Researcher: The target is a nucleotidyltransferase domain protein from Spirochaetales: MNNIDSIRNELDILTKIIAETIPVEQIYLFGSYAYGIPHKDSDLDLYIVLKDETPIREMEAIEAVGLAIYKKQNHAIDLLVHKKSKFLDRSTGITTIERIVSTKGIKIYG

The starting design is a nanobody: DVQLVESGGGLVQPGGSLRLSCAASGRAFSGNLMGWFRQAPGKEREFVVAIAGGRILNDAVSLEGRFTISRDNAKNTVYLQINSLRPEDTAVYYCASGGSTRLRVRPNGIEFDYWGQGTLVTVSS

A model of the two together, with the target as the first chain:
């Protein structure tokens, strides 16, 4: 059984809400559901890549998403957000979370 | 570097009202997400209400509409109006603020980065 299959409906709901709330380029699933061994209390770890050209600040974007997905989820959701240029720049780092997300994460939107 | 100072707690009779205040300050305060939590003796801290920009995450149904958040942006202050107080509302009330590009959303609340020391509300029986 694929880890993502057990949460696919929840991911589809959350992805739709996030994309309708802020200008999203891509969304990645990372952490235990992407490449680890999840248990029933594990977070869903989502990395949101925001469009560079948007005037929305990253902190404003994640706050809007937090309010929009509240009570729509079954799991605790751990959200990260950065604009595309920052995501790509940090993906070239050796020890960054963005390197892990870009190499081991599962793109679920974009 | 965000400081949150709650005030307005005290002893009230059942059916009474209180307005709690939370003044936010700090050199790098840039978040718009502010919220209220409460913790009764021996219980887990629970989410009450939050505001971000002009949007309110309002749990009016589960709290029967008795808790209202408002914000004065000029003073960087949020308020919690608590009406029709009951003995089970006795708790320490905490103000909280966001401030990160990382946010954890639990089924029963949003996790916040900064917390005040709390203000005690006691409803007599």
């Amino acid at each position: 059984m694929n880890n993502i299959d057990s949460i696919r409906n929840e991911l589809d709901i959350l992805t739709k809400i996030i994309a309708e709330t802020i200008p999203v380029e891509q969304i990645y699933l990372f952490g235990s559901y992407a490449y680890g061994i999840p248990h029933k209390d594990s977070d869903l770890d989502l990395y949101i890549v925001l469009k560079d050209e948007t005037p929305i600040r990253e902190m404003e974007a994640i706050e809007a998403v937090g309010l929009a997905i509240y009570k729509k989820q079954n799991h605790a959701i751990d959200l990260l957000v950065h604009k595309k240029s920052k995501f790509l720049d940090r993906s070239t780092g050796i020890t960054t979370i963005e390197r892990i997300v870009s190499t081991k994460g599962i793109k679920i939107y974009g | 570097d965000v400081q949150l100072v709650e005030s307005g707690g005290g002893l009230v009779q059942p059916g009474g009202s209180l307005r709690l205040s939370c003044a936010a300050s700090g050199r790098a305060f840039s978040g718009n997400l502010m919220g209220w939590f409460r913790q009764a003796p021996g219980k887990e801290r629970e989410f009450v209400v939050a505001i971000a920009g002009g949007r309110i995450l309002n749990d009016a149904v589960s709290l029967e509409g008795r808790f209202t958040i408002s914000r004065d942006n000029a003073k960087n202050t949020v308020y919690l109006q608590i009406n029709s107080l009951r003995p089970e509302d006795t708790a320490v009330y905490y103000c909280a603020s966001g401030g990160s590009t990382r946010l954890r959303v639990r089924p029963n609340g949003i996790e916040f980065d900064y917390w005040g020391q709390g203000t005690l509300v006691t409803v007599s029986s």

Residues are numbered sequentially along each chain, not by an antibody scheme. How does it sit?

Modeller: Every structure and binding verdict here comes from computation, not experiment. The nanobody's CDR3 loop lies along a target strand, with Thr101, Leu103 and Val105 pairing backbone to backbone with target Val81, Leu79 and Ile77. Between them, binder Arg102 and Arg104 form salt bridges to target Asp78 and Asp43. The other loops meet a target helix: Leu33 in CDR1 touches its Glu63, while Ala52 and Leu57 in CDR2 cover its Leu67.

Researcher: What happens with S30G in CDR1 and L103Q in CDR3?

Modeller: Predicted affinity falls, so the start remains the running best. Gln103 keeps the backbone bond and still lies against target Ile62, but a polar amide probably suits that hydrophobic neighbour less than leucine does. Gly30 also gives up a faint touch on target Met59, so either swap could contribute.

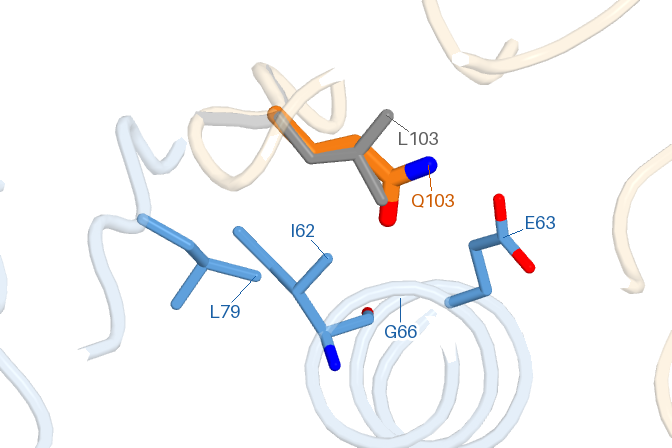
L103Q near target Ile62 and Leu79, with the old side chain gray, the new one orange and target residues blue. These views use one predicted model apiece and draw its polar contacts as dashes; the description keeps to bonds found in a majority of the models.

Researcher: And G31V in CDR1 with G99Y in CDR3?

Modeller: That variant scores far below the running best, with no reliable placement on the target. Binder Gly31 has no stable contact, and Gly99 only grazes target Met59. Glycine fits tight spaces and unusual backbone angles, so larger residues may distort these loops.

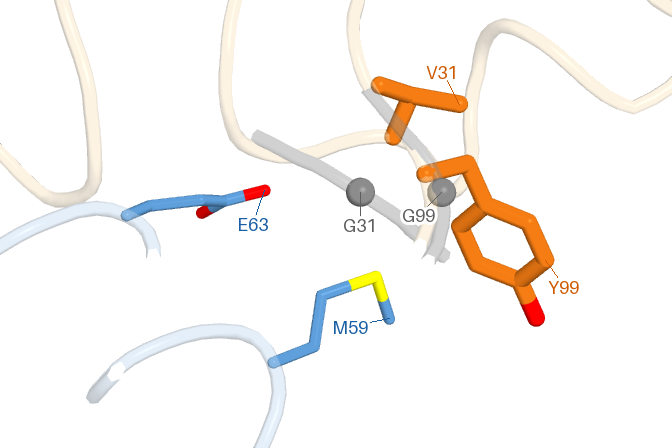
G99Y and G31V with target Met59 and Glu63.

Researcher: What about L103F and N108D, both in CDR3?

Modeller: The modelled interface deteriorates sharply, and the pose is too uncertain to read contacts from. A rigid ring may not fit where leucine meets target Ile62. The other swap adds a negative charge near target Tyr70, and its effect can't be separated.

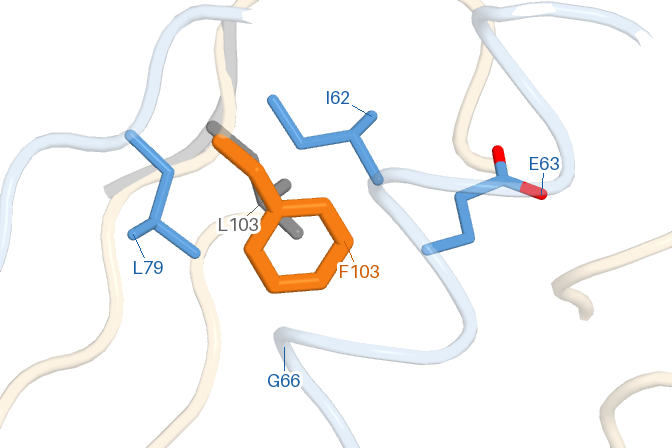
L103F beside target Ile62, Gly66 and Leu79.

Researcher: How does L103S fare, alongside D59N in CDR2?

Modeller: It underperforms heavily in silico, again without a dependable pose. Binder Asp59 has no lasting target contact in the starting design, so suspicion falls on Ser103, which is probably too small and polar to replace leucine against target Ile62.

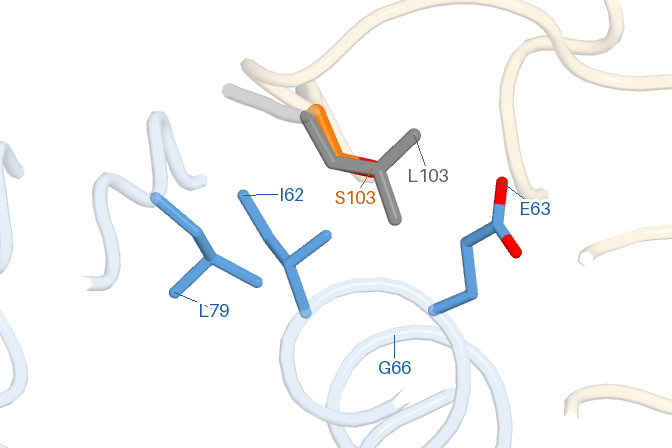
L103S near target Ile62 and Leu79.

Researcher: What do the CDR3 swaps S100L and P107T do?

Modeller: The variant scores below the running best. Pro107 rests on target His75, whereas threonine only skims that area and lacks the ring that restrains the backbone. Leu100 adds bulk but, like serine, hardly reaches target Met59 and Ile62. New hydrogen bonds from binder Ser30 to target Arg57 and Glu63 apparently don't compensate.

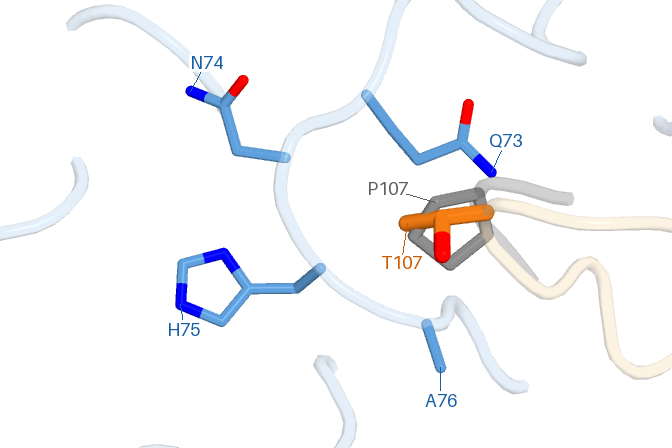
P107T with target Gln73, Asn74 and His75.

Researcher: And R55G in CDR2 with L103I?

Modeller: Predicted affinity is about unchanged, and the running best stays. Ile103 keeps the backbone bond and the contact with target Ile62, and adds packing against target Gly66 and Leu79. Meanwhile binder Ala52 and Leu57 come away from target Leu67. Gains and losses may cancel, but position 103 seems comfortable with a leucine-sized aliphatic side chain.

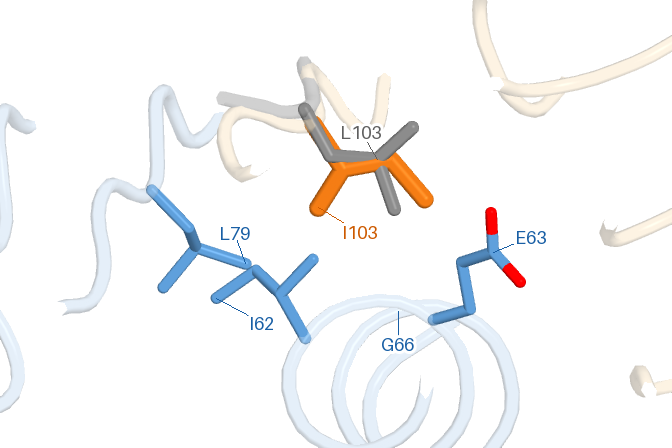
L103I among target Ile62, Gly66 and Leu79.

Researcher: What about S30D and L33V in CDR1?

Modeller: The modelled interface deteriorates. Asp30 gains a salt bridge to target Arg57, and Val33 keeps the backbone bond to target Glu63 while reaching Glu60. However, binder Ala52 leaves target Leu67 and binder Leu57 leaves target Tyr70. That lost hydrophobic cover may outweigh the new charge pair.

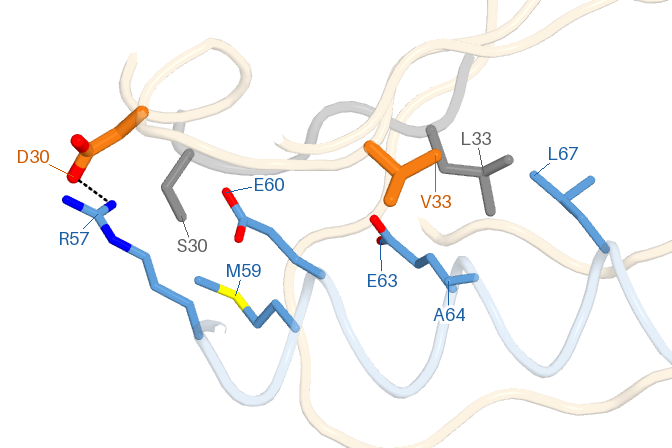
L33V and S30D with target Arg57, Glu60 and Glu63.

Researcher: How do T101S and R102V work out in CDR3?

Modeller: Predicted affinity falls steeply, and no trustworthy pose emerges. Serine lacks the methyl group of Thr101, which sits against target Glu58, Val81 and His82. Valine cannot reproduce arginine's salt bridge to target Asp78. Either loss might unsettle the strand pairing.

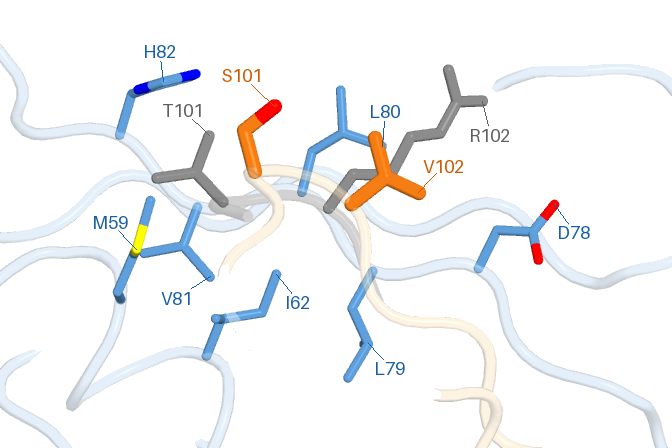
T101S and R102V beside target Asp78, Leu80, Val81 and His82.

Researcher: And R55V in CDR2 with R104Y in CDR3?

Modeller: The pair underperforms in silico. Tyr104 hydrogen-bonds to target Asp43 and lies across Ala76, Ile77 and Asp78, but the salt bridge is gone. This acidic patch seems to prefer positive charge to extra packing. Binder position 55 makes only marginal contact either way.

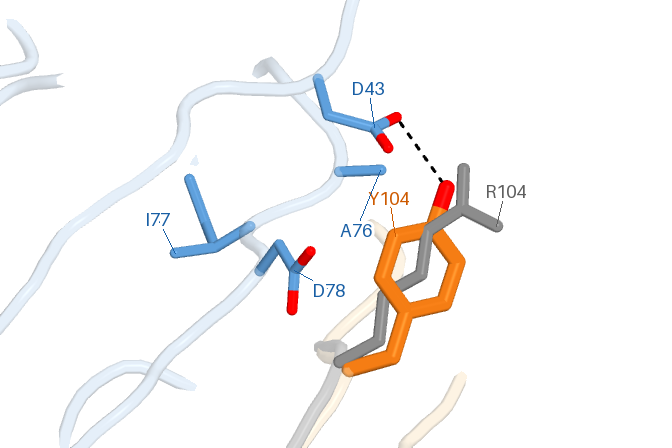
R104Y with target Asp43, Ala76, Ile77 and Asp78.

Researcher: What follows from G99L and R106S in CDR3?

Modeller: They score below the running best, and the contacts don't explain why. Ser106 retains the backbone hydrogen bond with target Gln73, and Leu99, like glycine, merely brushes target Met59.

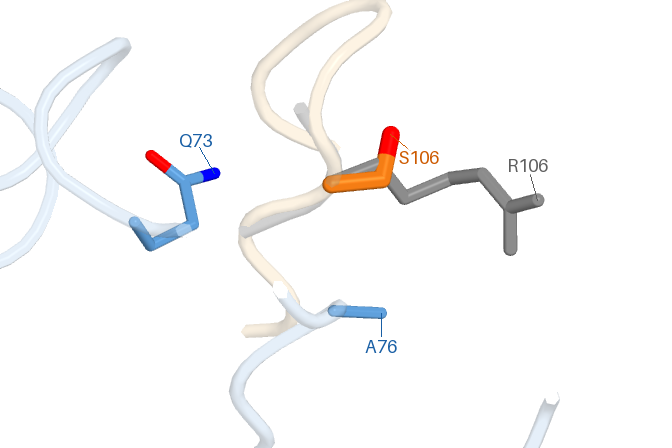
R106S near target Gln73 and Ala76.

Researcher: What about T101I and G109T, also in CDR3?

Modeller: Predicted affinity rises, and this becomes the running best, carrying both swaps forward. Ile101 keeps threonine's contacts with target Glu58, Val81 and His82, including the backbone pairing, while Thr109 still only grazes target Tyr70. Elsewhere, binder Asp59 now packs against that tyrosine and hydrogen-bonds to it, and binder Val105 reaches target Gly66. Neither swap can take the credit alone.

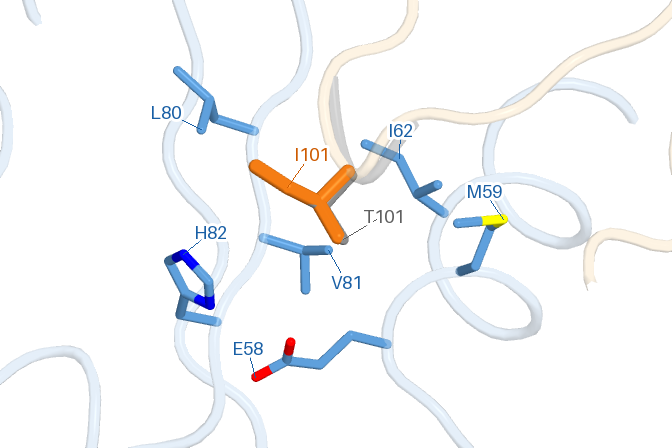
T101I among target Glu58, Val81 and His82.

Researcher: From there, what do R106P and T109Q do?

Modeller: The variant scores far below the running best and has no credible pose. Arg106 makes a backbone hydrogen bond with target Gln73. Proline restricts the backbone and has no amide hydrogen, so it may disrupt this stretch, though Gln109 could contribute too.

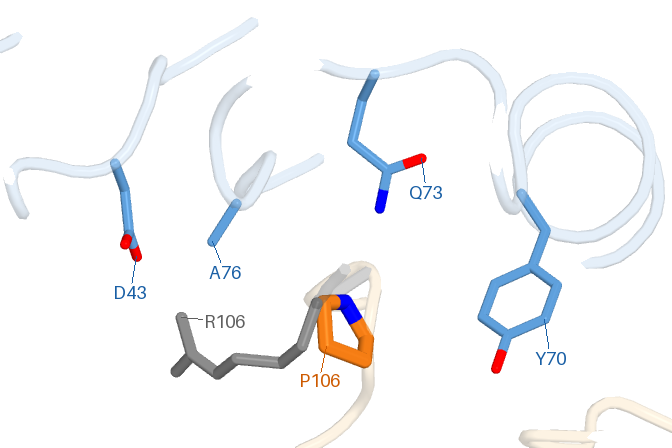
R106P with target Tyr70, Gln73 and Ala76.

Researcher: And the reversal I101T, together with N108G?

Modeller: It scores about level, so the running best keeps Ile101 and Asn108. Thr101 makes the same contacts as isoleucine. Gly108 preserves a backbone bond to target Tyr70 but loses asparagine's hydrogen bond to target Lys71. Both beta-branched residues appear acceptable at 101, which cautions against attributing the earlier gain to isoleucine.

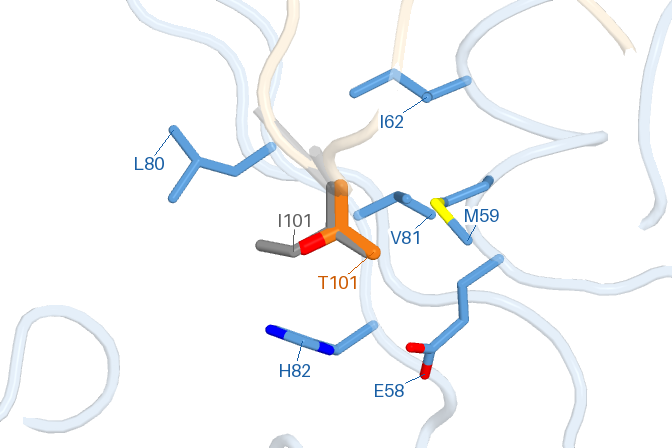
I101T beside target Glu58, Val81 and His82.

Researcher: How about S30R and L33I in CDR1?

Modeller: The modelled interface deteriorates greatly. Ser30 has a backbone hydrogen bond with target Arg57 in the running best, and Arg30 loses it, perhaps through repulsion between like charges. Ile33 holds on to target Glu63 and adds Leu67, but binder Ala52 and Asp59 lose their packing on target Leu67 and Tyr70, respectively.

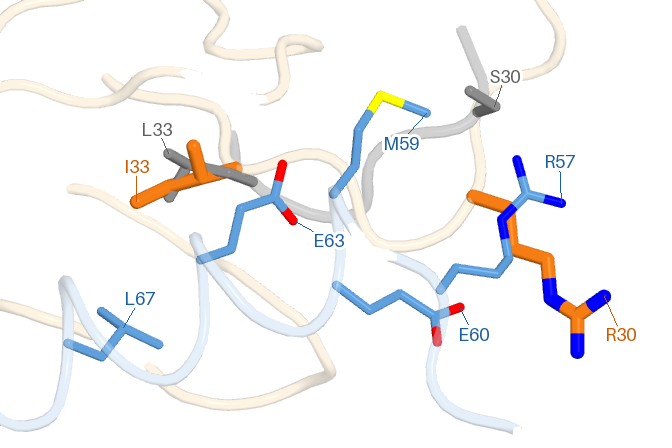
L33I and S30R near target Arg57, Glu63 and Leu67.

Researcher: What happens with F29S in CDR1 and A52G in CDR2?

Modeller: This variant outperforms the running best in silico, and both swaps are kept. Gly52 gives up alanine's packing on target Leu67, but binder Gly53 gains a backbone bond to target Glu63 and binder Arg55 settles against target Ala64. Binder Asn108 loses its bond to target Lys71. Removing a methyl may let CDR2 reseat on the helix. Position 29 has no persistent contact before or after, though it could act through loop shape.

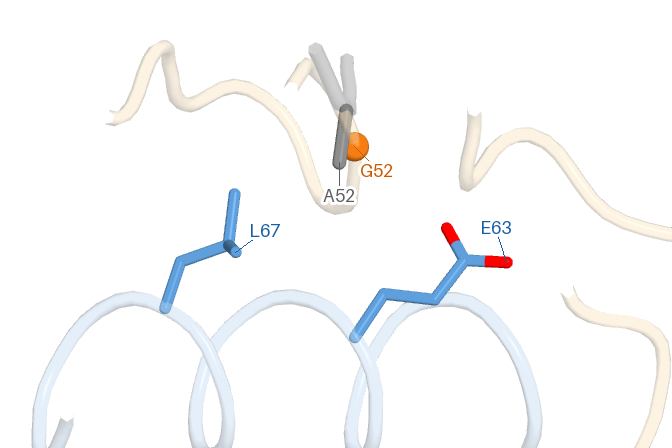
A52G with target Glu63 and Leu67.

Researcher: And L57I in CDR2 with G98N in CDR3?

Modeller: The modelled interface improves, making this the running best. Where glycine has no stable contact, Asn98 lies against target Glu63 and hydrogen-bonds to it, plausibly because an amide can donate to a carboxylate. Ile57 covers target Leu67 and Tyr70 as leucine does. The recent contacts of binder Gly53 and Arg55 go, while Ser30 bonds to target Arg57 and Leu33 reaches target Leu67, so the gain may be shared.

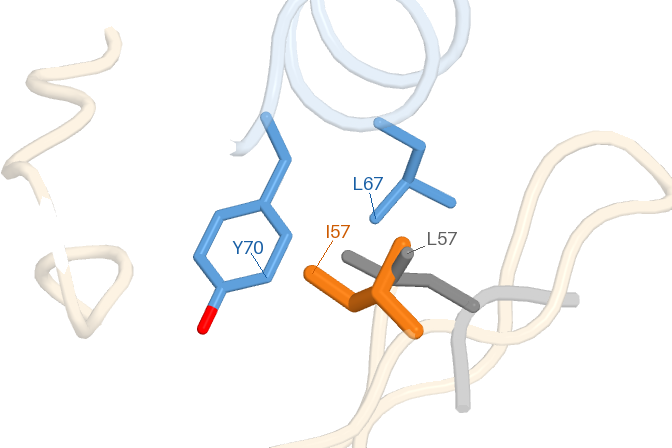
L57I beside target Leu67 and Tyr70.

Researcher: What about I57M with I101L?

Modeller: Predicted affinity falls. Met57 keeps the same target partners, but Leu101 loses both target His82 and the backbone pairing with Val81. Leucine branches farther from the backbone than isoleucine and may support this strand less well. A salt bridge from binder Asp59 to target Lys71 also disappears, as does the bond from binder Ser30 to target Arg57.

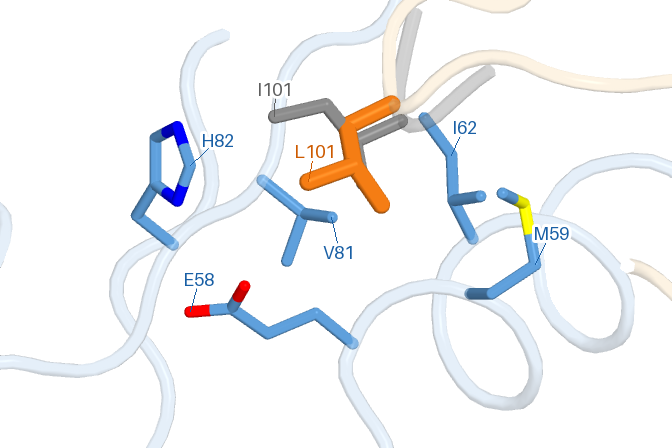
I101L with target Glu58, Met59, Val81 and His82.

Researcher: And I101Y with T109K?

Modeller: That underperforms by a wide margin in silico. Tyr101 keeps the backbone bond to target Val81 but no longer packs against it, suggesting the ring fits poorly. Binder Ser30 loses its bond to target Arg57, and binder Asn98 its packing on target Glu63. Lys109 scarcely meets target Tyr70, like threonine, though its charge could matter.

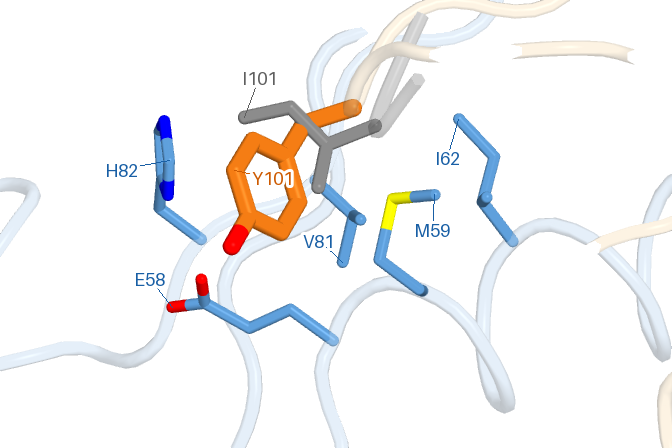
I101Y among target Glu58, Met59, Val81 and His82.

Researcher: Which design comes out best overall?

Modeller: The one carrying F29S, A52G, L57I, G98N, T101I and G109T. It scores far above the start, and its interface is predicted with confidence: DVQLVESGGGLVQPGGSLRLSCAASGRASSGNLMGWFRQAPGKEREFVVAIGGGRIINDAVSLEGRFTISRDNAKNTVYLQINSLRPEDTAVYYCASNGSIRLRVRPNTIEFDYWGQGTLVTVSS

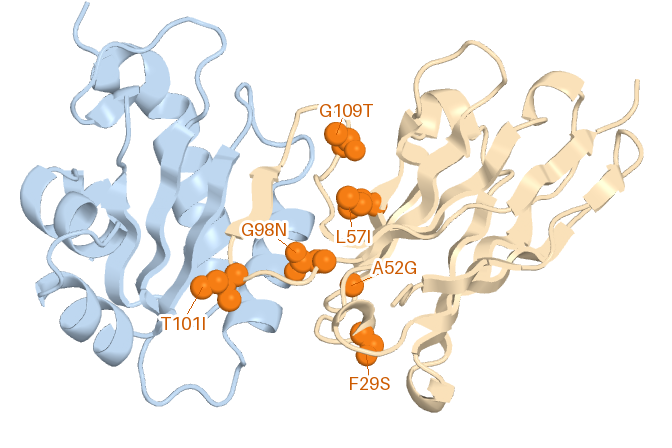
The whole final complex, with the target pale blue, the binder pale orange and side chains that differ from the start as orange spheres.

Researcher: So what does this target want from a binder?

Modeller: The predictions favor a CDR3 that pairs with the target strand at Ile77, Leu79 and Val81. On the binder, that means beta-branched isoleucine or threonine at 101, leucine or isoleucine at 103, and arginines at 102 and 104 facing target Asp78 and Asp43. Binder Val105, never varied, connects this pairing to target Gly66, Ile69 and Tyr70.

Along the helix, they favor aliphatic binder residues at 33 and 57 over target Leu67, a small residue at 52, and a hydrogen-bond donor such as asparagine at 98 for target Glu63. Binder Ser30 and Asp59 add polar links to target Arg57 and Lys71.

They disfavor polar or aromatic residues at binder position 103, leucine or tyrosine at 101, bulk at 99, charge at 30, and replacing Arg106 or Pro107. Since the swaps come in pairs, each of these single-position preferences remains an inference.